Mutating a minibinder against ribosomal protein mL53

Target sequence: MAKRAFEQVSLQFVKQIRLQFCPWEKSAKETRSFFSIIATNKVRETNPNCKFKTEVKHDGSTPQVLIEFDDGKKLLFKSEHLMCKEMVQKFTAIQQQKVAGAVNGGP

Starting binder sequence: QHFPYEPTLAEAIAIGMAFLENQMPKGEYDRMEDYLAKKNLSEKERVKILLKELEKYVDEDTEDYVLGAFQTLKDYVNQ

Computed backbone of the complex, before any changes:
Amino acid sequence: MAKRAFEQVSLQFVKQIRLQFCPWEKSAKETRSFFSIIATNKVRETNPNCKFKTEVKHDGSTPQVLIEFDDGKKLLFKSEHLMCKEMVQKFTAIQQQKVAGAVNGGP
Amino acid sequence: QHFPYEPTLAEAIAIGMAFLENQMPKGEYDRMEDYLAKKNLSEKERVKILLKELEKYVDEDTEDYVLGAFQTLKDYVNQ
Repeated sequence: MAKRAFEQVSLQFVKQIRLQFCPWEKSAKETRSFFSIIATNKVRETNPNCKFKTEVKHDGSTPQVLIEFDDGKKLLFKSEHLMCKEMVQKFTAIQQQKVAGAVNGGP
Repeated sequence: QHFPYEPTLAEAIAIGMAFLENQMPKGEYDRMEDYLAKKNLSEKERVKILLKELEKYVDEDTEDYVLGAFQTLKDYVNQ
């Protein structure tokens, strides 16, 4: 069930999360919601070394969330057209694949 | 010691806006959001308005990451 994917978001194996957005605009609603989930103390404590970077844009640019994993792979959300739930589900699926790879003797 | 992380200004704005979206009546939030998005406001003016609304809802039971955002916004305005 996809709903159980929200029990605990983890930043394990995440090197960096970069947000590029205007935090004031309606088009950033889902991006703000996504950030609020990952910004909680509980989630940040899953990986204190994960770096958060933000760039404020007032030029009409659409919001973006770029997630870089420790293995160099990247996940880009063009978040204007995504629900927060969709972003969390996709992020968590990829993060859990990295967990499974580490257990099986991944690099 | 209720502020374990220091958010950036943009992060604090995002946290504060999301917090108010959950606290304010929807019509009131939408009107505030529309106003804050106007191009004729400076960033400092926007943050002052956000802080004024946040002060109505932030209390001792508010989660630490929200309190941290609130403090970052206050520090910015008072520079």

The target is large ribosomal subunit protein mL53 from Aspidochirotida, possibly just one domain of it. The site includes a loop carrying P23, W24 and E25, helical residues such as K26, K29, R32, F35, S36, A39 and R44, and strand residues such as F21 and T54. The 79-residue binder meets it with four helices and an N-terminal loop.

All structures and outcomes here are computed predictions, untested by experiment. Each trial mutates the current lead, initially the starting design, and is compared with it. Residues belong to the binder unless marked as the target's.

Trial 1. What does E11D/L36A do to the interaction with the target?

Prediction: It loosens the interaction. In helix 1, E11 lies against target F35 and T54 and forms a salt bridge with target R44. The shorter aspartate keeps F35 and hydrogen bonds to T54 but loses the bridge. In helix 2, alanine still meets target W24, with less surface to offer than leucine, and A37 loses touch with target E25. Either shortening could be responsible.

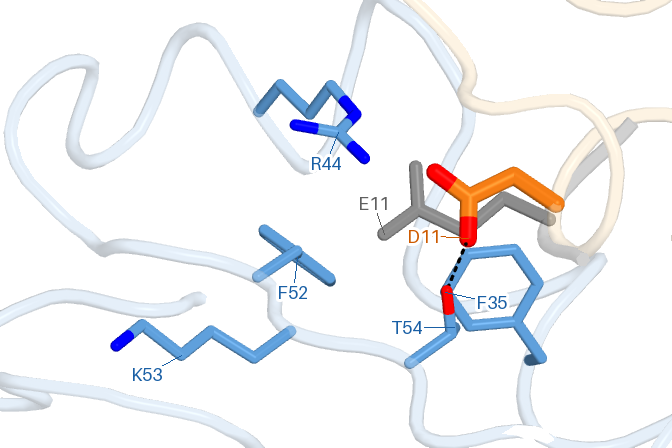
E11D near target F35, R44 and T54, with the old side chain gray, the new one orange and target residues blue, as in all close-ups. Each close-up shows one of several predicted models, with close polar atoms joined by dashes; a bond that most other predictions lack is treated as absent in the text.

Trial 2. In which direction does E33D/A37Y push binding?

Prediction: Sharply downward. In helix 2, E33 rests against target K26 and pairs with target R32, while A37 touches target E25. The variant cannot be placed on the target with confidence, so its contacts are unknown. A bulky tyrosine may not fit where alanine sat, though that is only an inference.

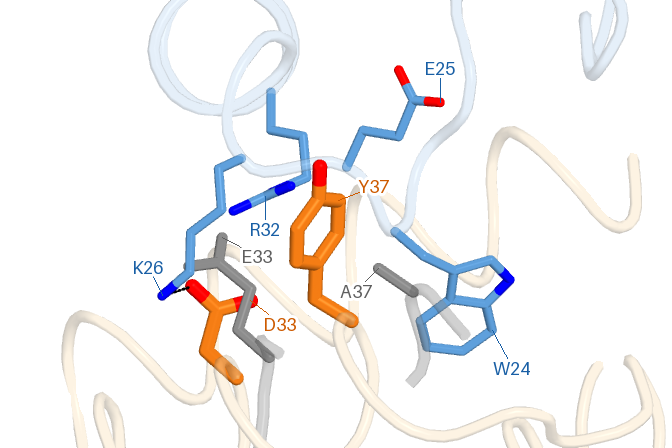
E33D/A37Y with target W24, E25, K26 and R32.

Trial 3. Would the E11A/M17L variant bind better or worse than the current lead?

Prediction: Worse. Alanine at 11 retains only target F35, giving up T54 and the R44 salt bridge. Leucine at 17, also in helix 1, meets target W24 and R32 as methionine did. A37 again leaves target E25. Removing the polar side chain at 11 is a plausible cost, but a poorer fit of the branched leucine cannot be excluded.

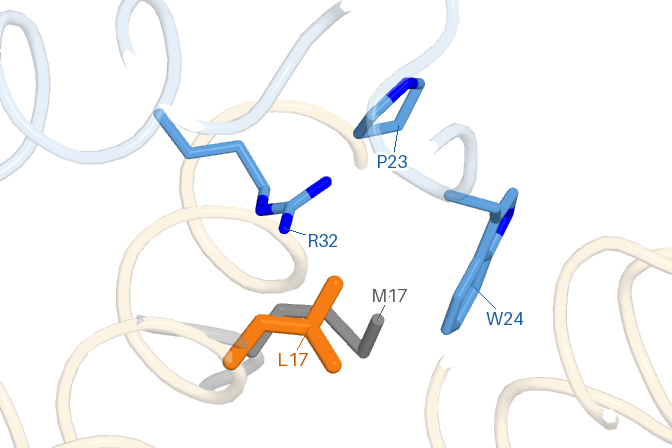
M17L with target P23, W24 and R32.

Trial 4. Briefly, how does V47I affect binding?

Prediction: No notable effect. Valine and isoleucine both lean on target W24 from helix 3, and the extra carbon finds no new partner. The current lead keeps valine.

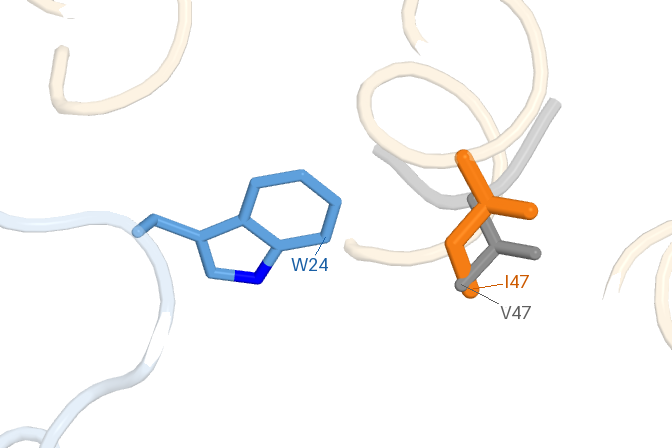
V47I beside target W24.

Trial 5. What does Y5M do to the interaction?

Prediction: Nothing notable; the interaction holds. In the N-terminal loop, methionine lies against target R44 as tyrosine did, suggesting that this contact needs neither a ring nor a hydroxyl. The mutation is not kept.

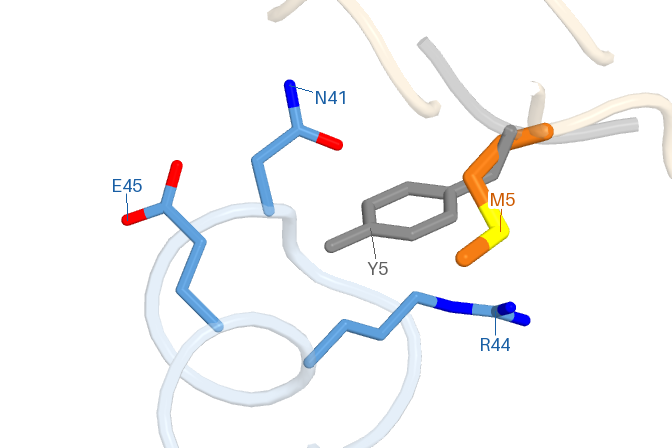
Y5M with target N41, R44 and E45.

Trial 6. Which way does E21K/E33D push binding?

Prediction: Downward. E21 in helix 1 forms a salt bridge with target K29. Lysine brings a like charge there and only grazes target K29 and S33. D33 keeps the bridge to target R32 but no longer reaches target K26. Also lost are M17 against target W24, A37 against target E25 and the hydrogen bond from Y29 to target R32. Charge repulsion and the shorter acid may both contribute.

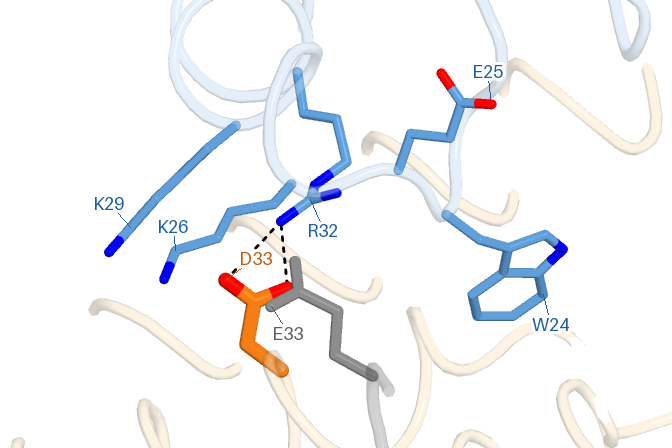
E33D with target K26, K29 and R32.

Trial 7. Would E33D/A37E bind better or worse than the current lead?

Prediction: Worse. D33 again holds target R32 and lets go of target K26. E37 touches target E25 and K26 and hydrogen bonds to the K26 backbone, while D34 also reaches that lysine. These gains bring no net benefit, perhaps because position 33 needs glutamate's length or because E37 sits beside an acidic target residue.

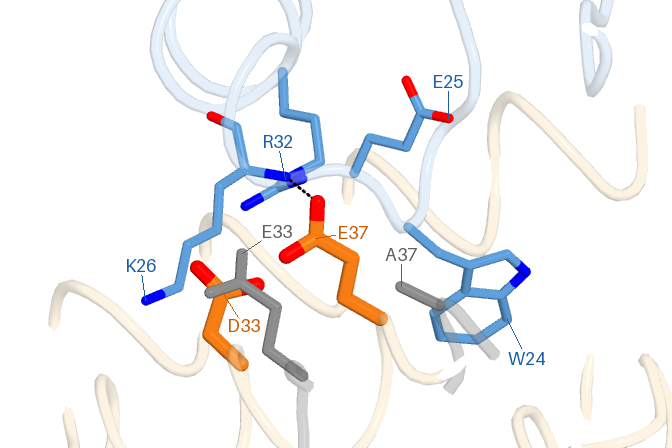
E33D/A37E with target E25, K26 and R32.

Trial 8. In short, how does F3L/E11Q affect binding?

Prediction: It improves it, and this variant becomes the current lead. Neither residue at loop position 3 makes a lasting target contact in this comparison. Q11 stays against target F35 and hydrogen bonds to target T54, without the R44 salt bridge. Y65 in helix 4 gains a hydrogen bond to target S36, while A37 leaves target E25.

The bridge thus appears dispensable. Aspartate made similar contacts in trial 1, so glutamine's length or neutrality may matter, but the accompanying mutations prevent a clean comparison.

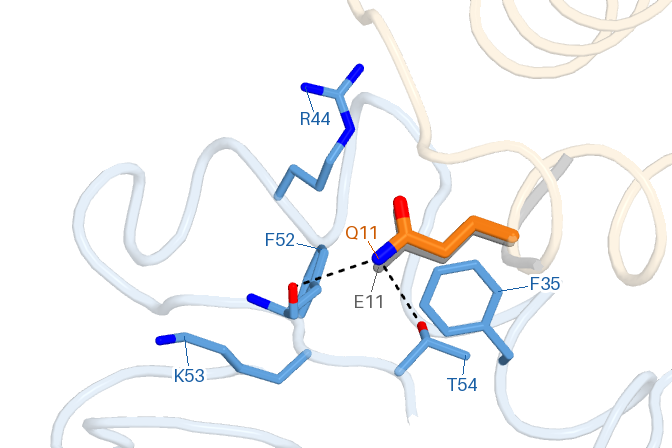
E11Q with target F35, R44 and T54.

Trial 9. What does Y65H do to the interaction?

Prediction: It tightens the interaction, and H65 joins the current lead. Tyrosine lies over target A39 and T40 and hydrogen bonds to target S36. Histidine keeps the first two contacts and bonds to the S36 backbone. This mutation is tested alone and earns the credit, possibly because its smaller ring places a polar group better against the target helix.

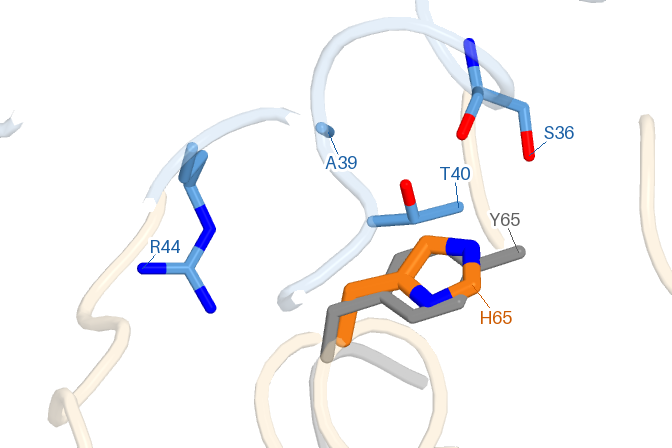
Y65H with target S36, A39 and T40.

Trial 10. In which direction does L50I/D64P push binding?

Prediction: Nowhere; it stays about level, and neither mutation is kept. In helix 3, isoleucine gives up leucine's contact with target W24, and V47 and the E43 hydrogen bond also disengage from it. Q11 loses a backbone hydrogen bond to target F52. In helix 4, proline settles against target N41, which aspartate only brushed. The contacts do not explain why so many losses cost so little.

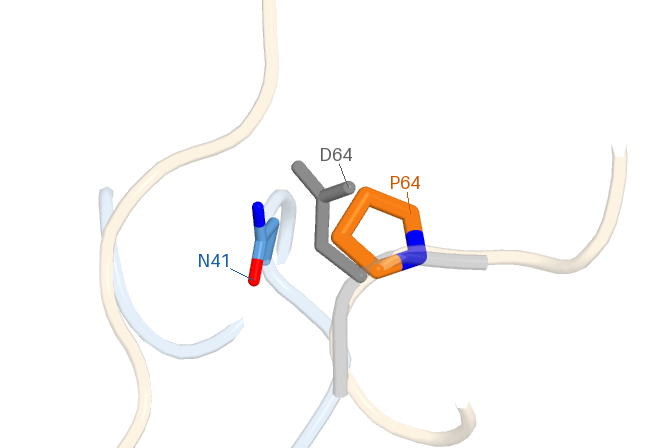
D64P beside target N41.

Trial 11. Would E43T/L50K bind better or worse than the current lead?

Prediction: Much worse. E43 both touches and hydrogen bonds to target W24, and L50 gives that ring a nonpolar neighbor. T43 merely skims target W24 and H58, and K50 scarcely reaches W24. E33 loses target K26 and R32, and Q11 loses its bond to target F52. Since trial 10 tolerates losses at W24, the damage may come from placing a charge by the ring or from the wider disruption.

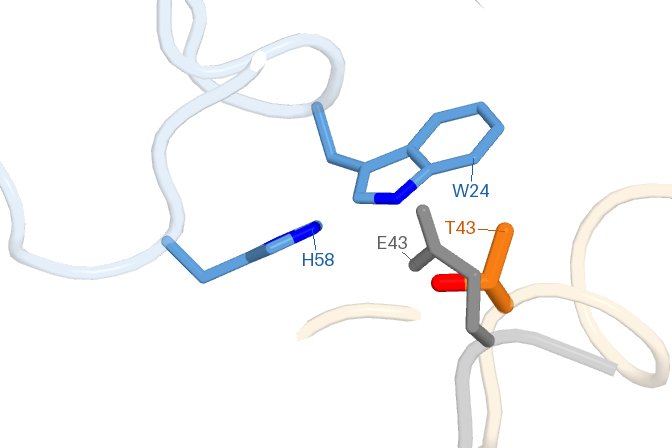
E43T with target W24 and H58.

Trial 12. Briefly, what does L36F do for binding?

Prediction: Little either way. Phenylalanine meets target W24 as leucine does, and H65 gains a further hydrogen bond to target S36. The larger ring seems to fit without adding anything, so leucine stays.

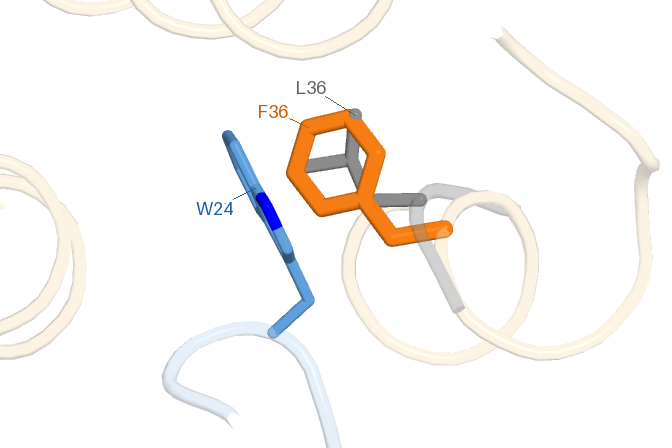
L36F beside target W24.

Trial 13. What does Y5F/E21S do to the interaction?

Prediction: It tightens the interaction, and both mutations enter the current lead. F5 keeps the contacts that tyrosine now makes with target A39 and R44. Serine at 21 gives up target K29, salt bridge included, and H65 adds a hydrogen bond to target S36. An exposed salt bridge can be worth little because water competes for both charges. The contacts do not reveal which mutation helps.

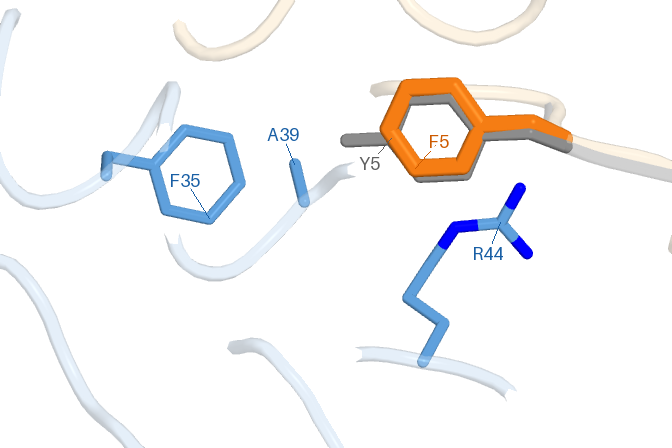
Y5F with target F35, A39 and R44.

Trial 14. Which way does I15S/D64Q push binding?

Prediction: Downward. I15 in helix 1 covers target F35 and S36, whereas serine hardly reaches F35. Q64 touches target N41 without the hydrogen bond that D64 now makes, and H65 loses a bond to target S36. New contacts from F5 to target F35 and from E63 to target T40 and N41 do not compensate. Losing nonpolar bulk beside F35 is a likely cost, though it is not tested alone.

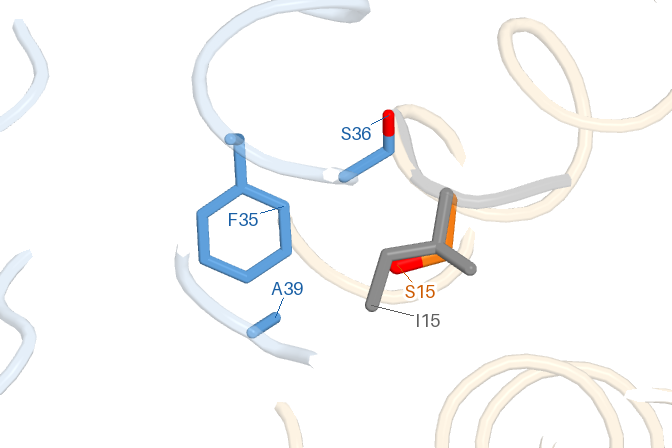
I15S with target F35, S36 and A39.

Trial 15. Would H2V/L3R bind better or worse than the current lead?

Prediction: Neither; about the same, so the lead is unchanged. H2 brushes target N41 and E45, and L3 now rests on target R44 and E45. Neither replacement holds a contact, suggesting that this tip of the loop contributes little.

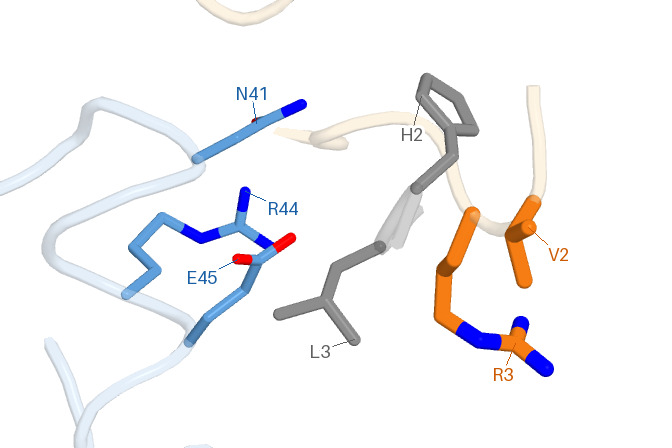
H2V/L3R with target N41, R44 and E45.

Trial 16. In brief, how does P4K affect binding?

Prediction: No appreciable effect, and proline stays. P4 only grazes target R44, and lysine finds no stable partner. This loop position seems to have little to lose.

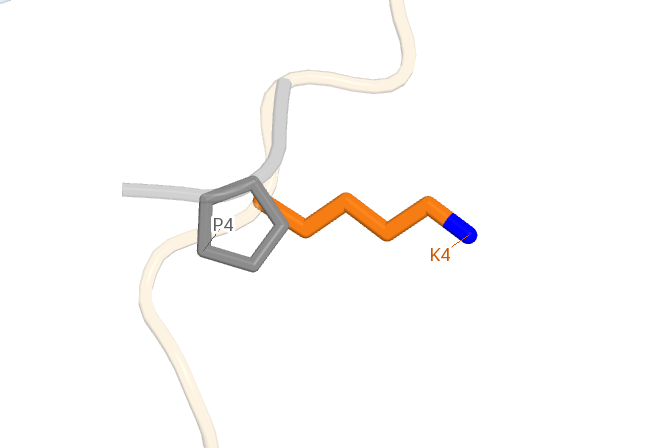
P4K, with no target residue close enough to be drawn.

Trial 17. What does T8V/H65S do to the interaction?

Prediction: It loosens the interaction, so the current lead stands. Valine drops the faint contact of loop residue T8 with target T54. Serine loses both of H65's hydrogen bonds to target S36 and makes only glancing contact with target A39 and T40. L3 leaves target R44 and E45, and F5 leaves target A39. E6 gains target V56 and H58, and A10 gains target F21, without making up the difference. Serine is probably too short for position 65, although T8V may share the blame.

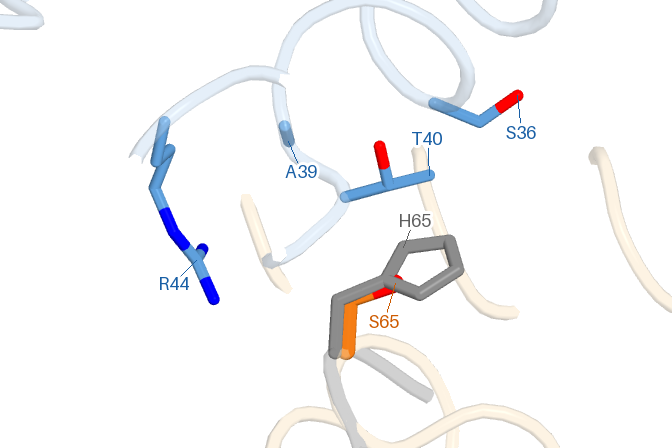
H65S with target S36, A39 and T40.

The best design overall is the lead from trial 13, carrying F3L/Y5F/E11Q/E21S/Y65H. It is predicted to bind far better than the starting design, with a confidently modelled interface.

Final binder sequence: QHLPFEPTLAQAIAIGMAFLSNQMPKGEYDRMEDYLAKKNLSEKERVKILLKELEKYVDEDTEDHVLGAFQTLKDYVNQ

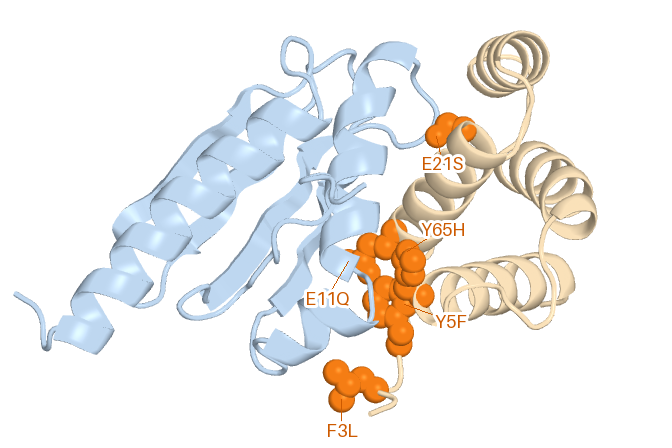
The final complex, with the target pale blue, the binder pale orange and side chains that differ from the start as orange spheres.

For this target, the predictions favor largely nonpolar surroundings for its W24, supplied by I13, M17, L36, V47 and L50, with R46 alongside and a hydrogen bond from E43. Extra bulk at 36 or 47 adds nothing. Target F21 meets the small A14, and target F35 appears to want a substantial hydrophobic side chain at 15. Target R32 is held by Y29 and E33, and every variant with the shorter D33 fares worse, though always with a second mutation.

The clearest single preference is histidine over tyrosine at 65, where it covers target A39 and T40 and hydrogen bonds to target S36. The favored combinations also include glutamine at 11, bonding to target T54, phenylalanine at 5 and serine at 21. The salt bridges to target R44 and K29 appear optional, and positions 2 to 4 are tolerant.

On the evidence of paired mutations, the predictions argue against short side chains at 11, 15, 43 and 65, lysine at 21 or 50, and tyrosine or glutamate at 37.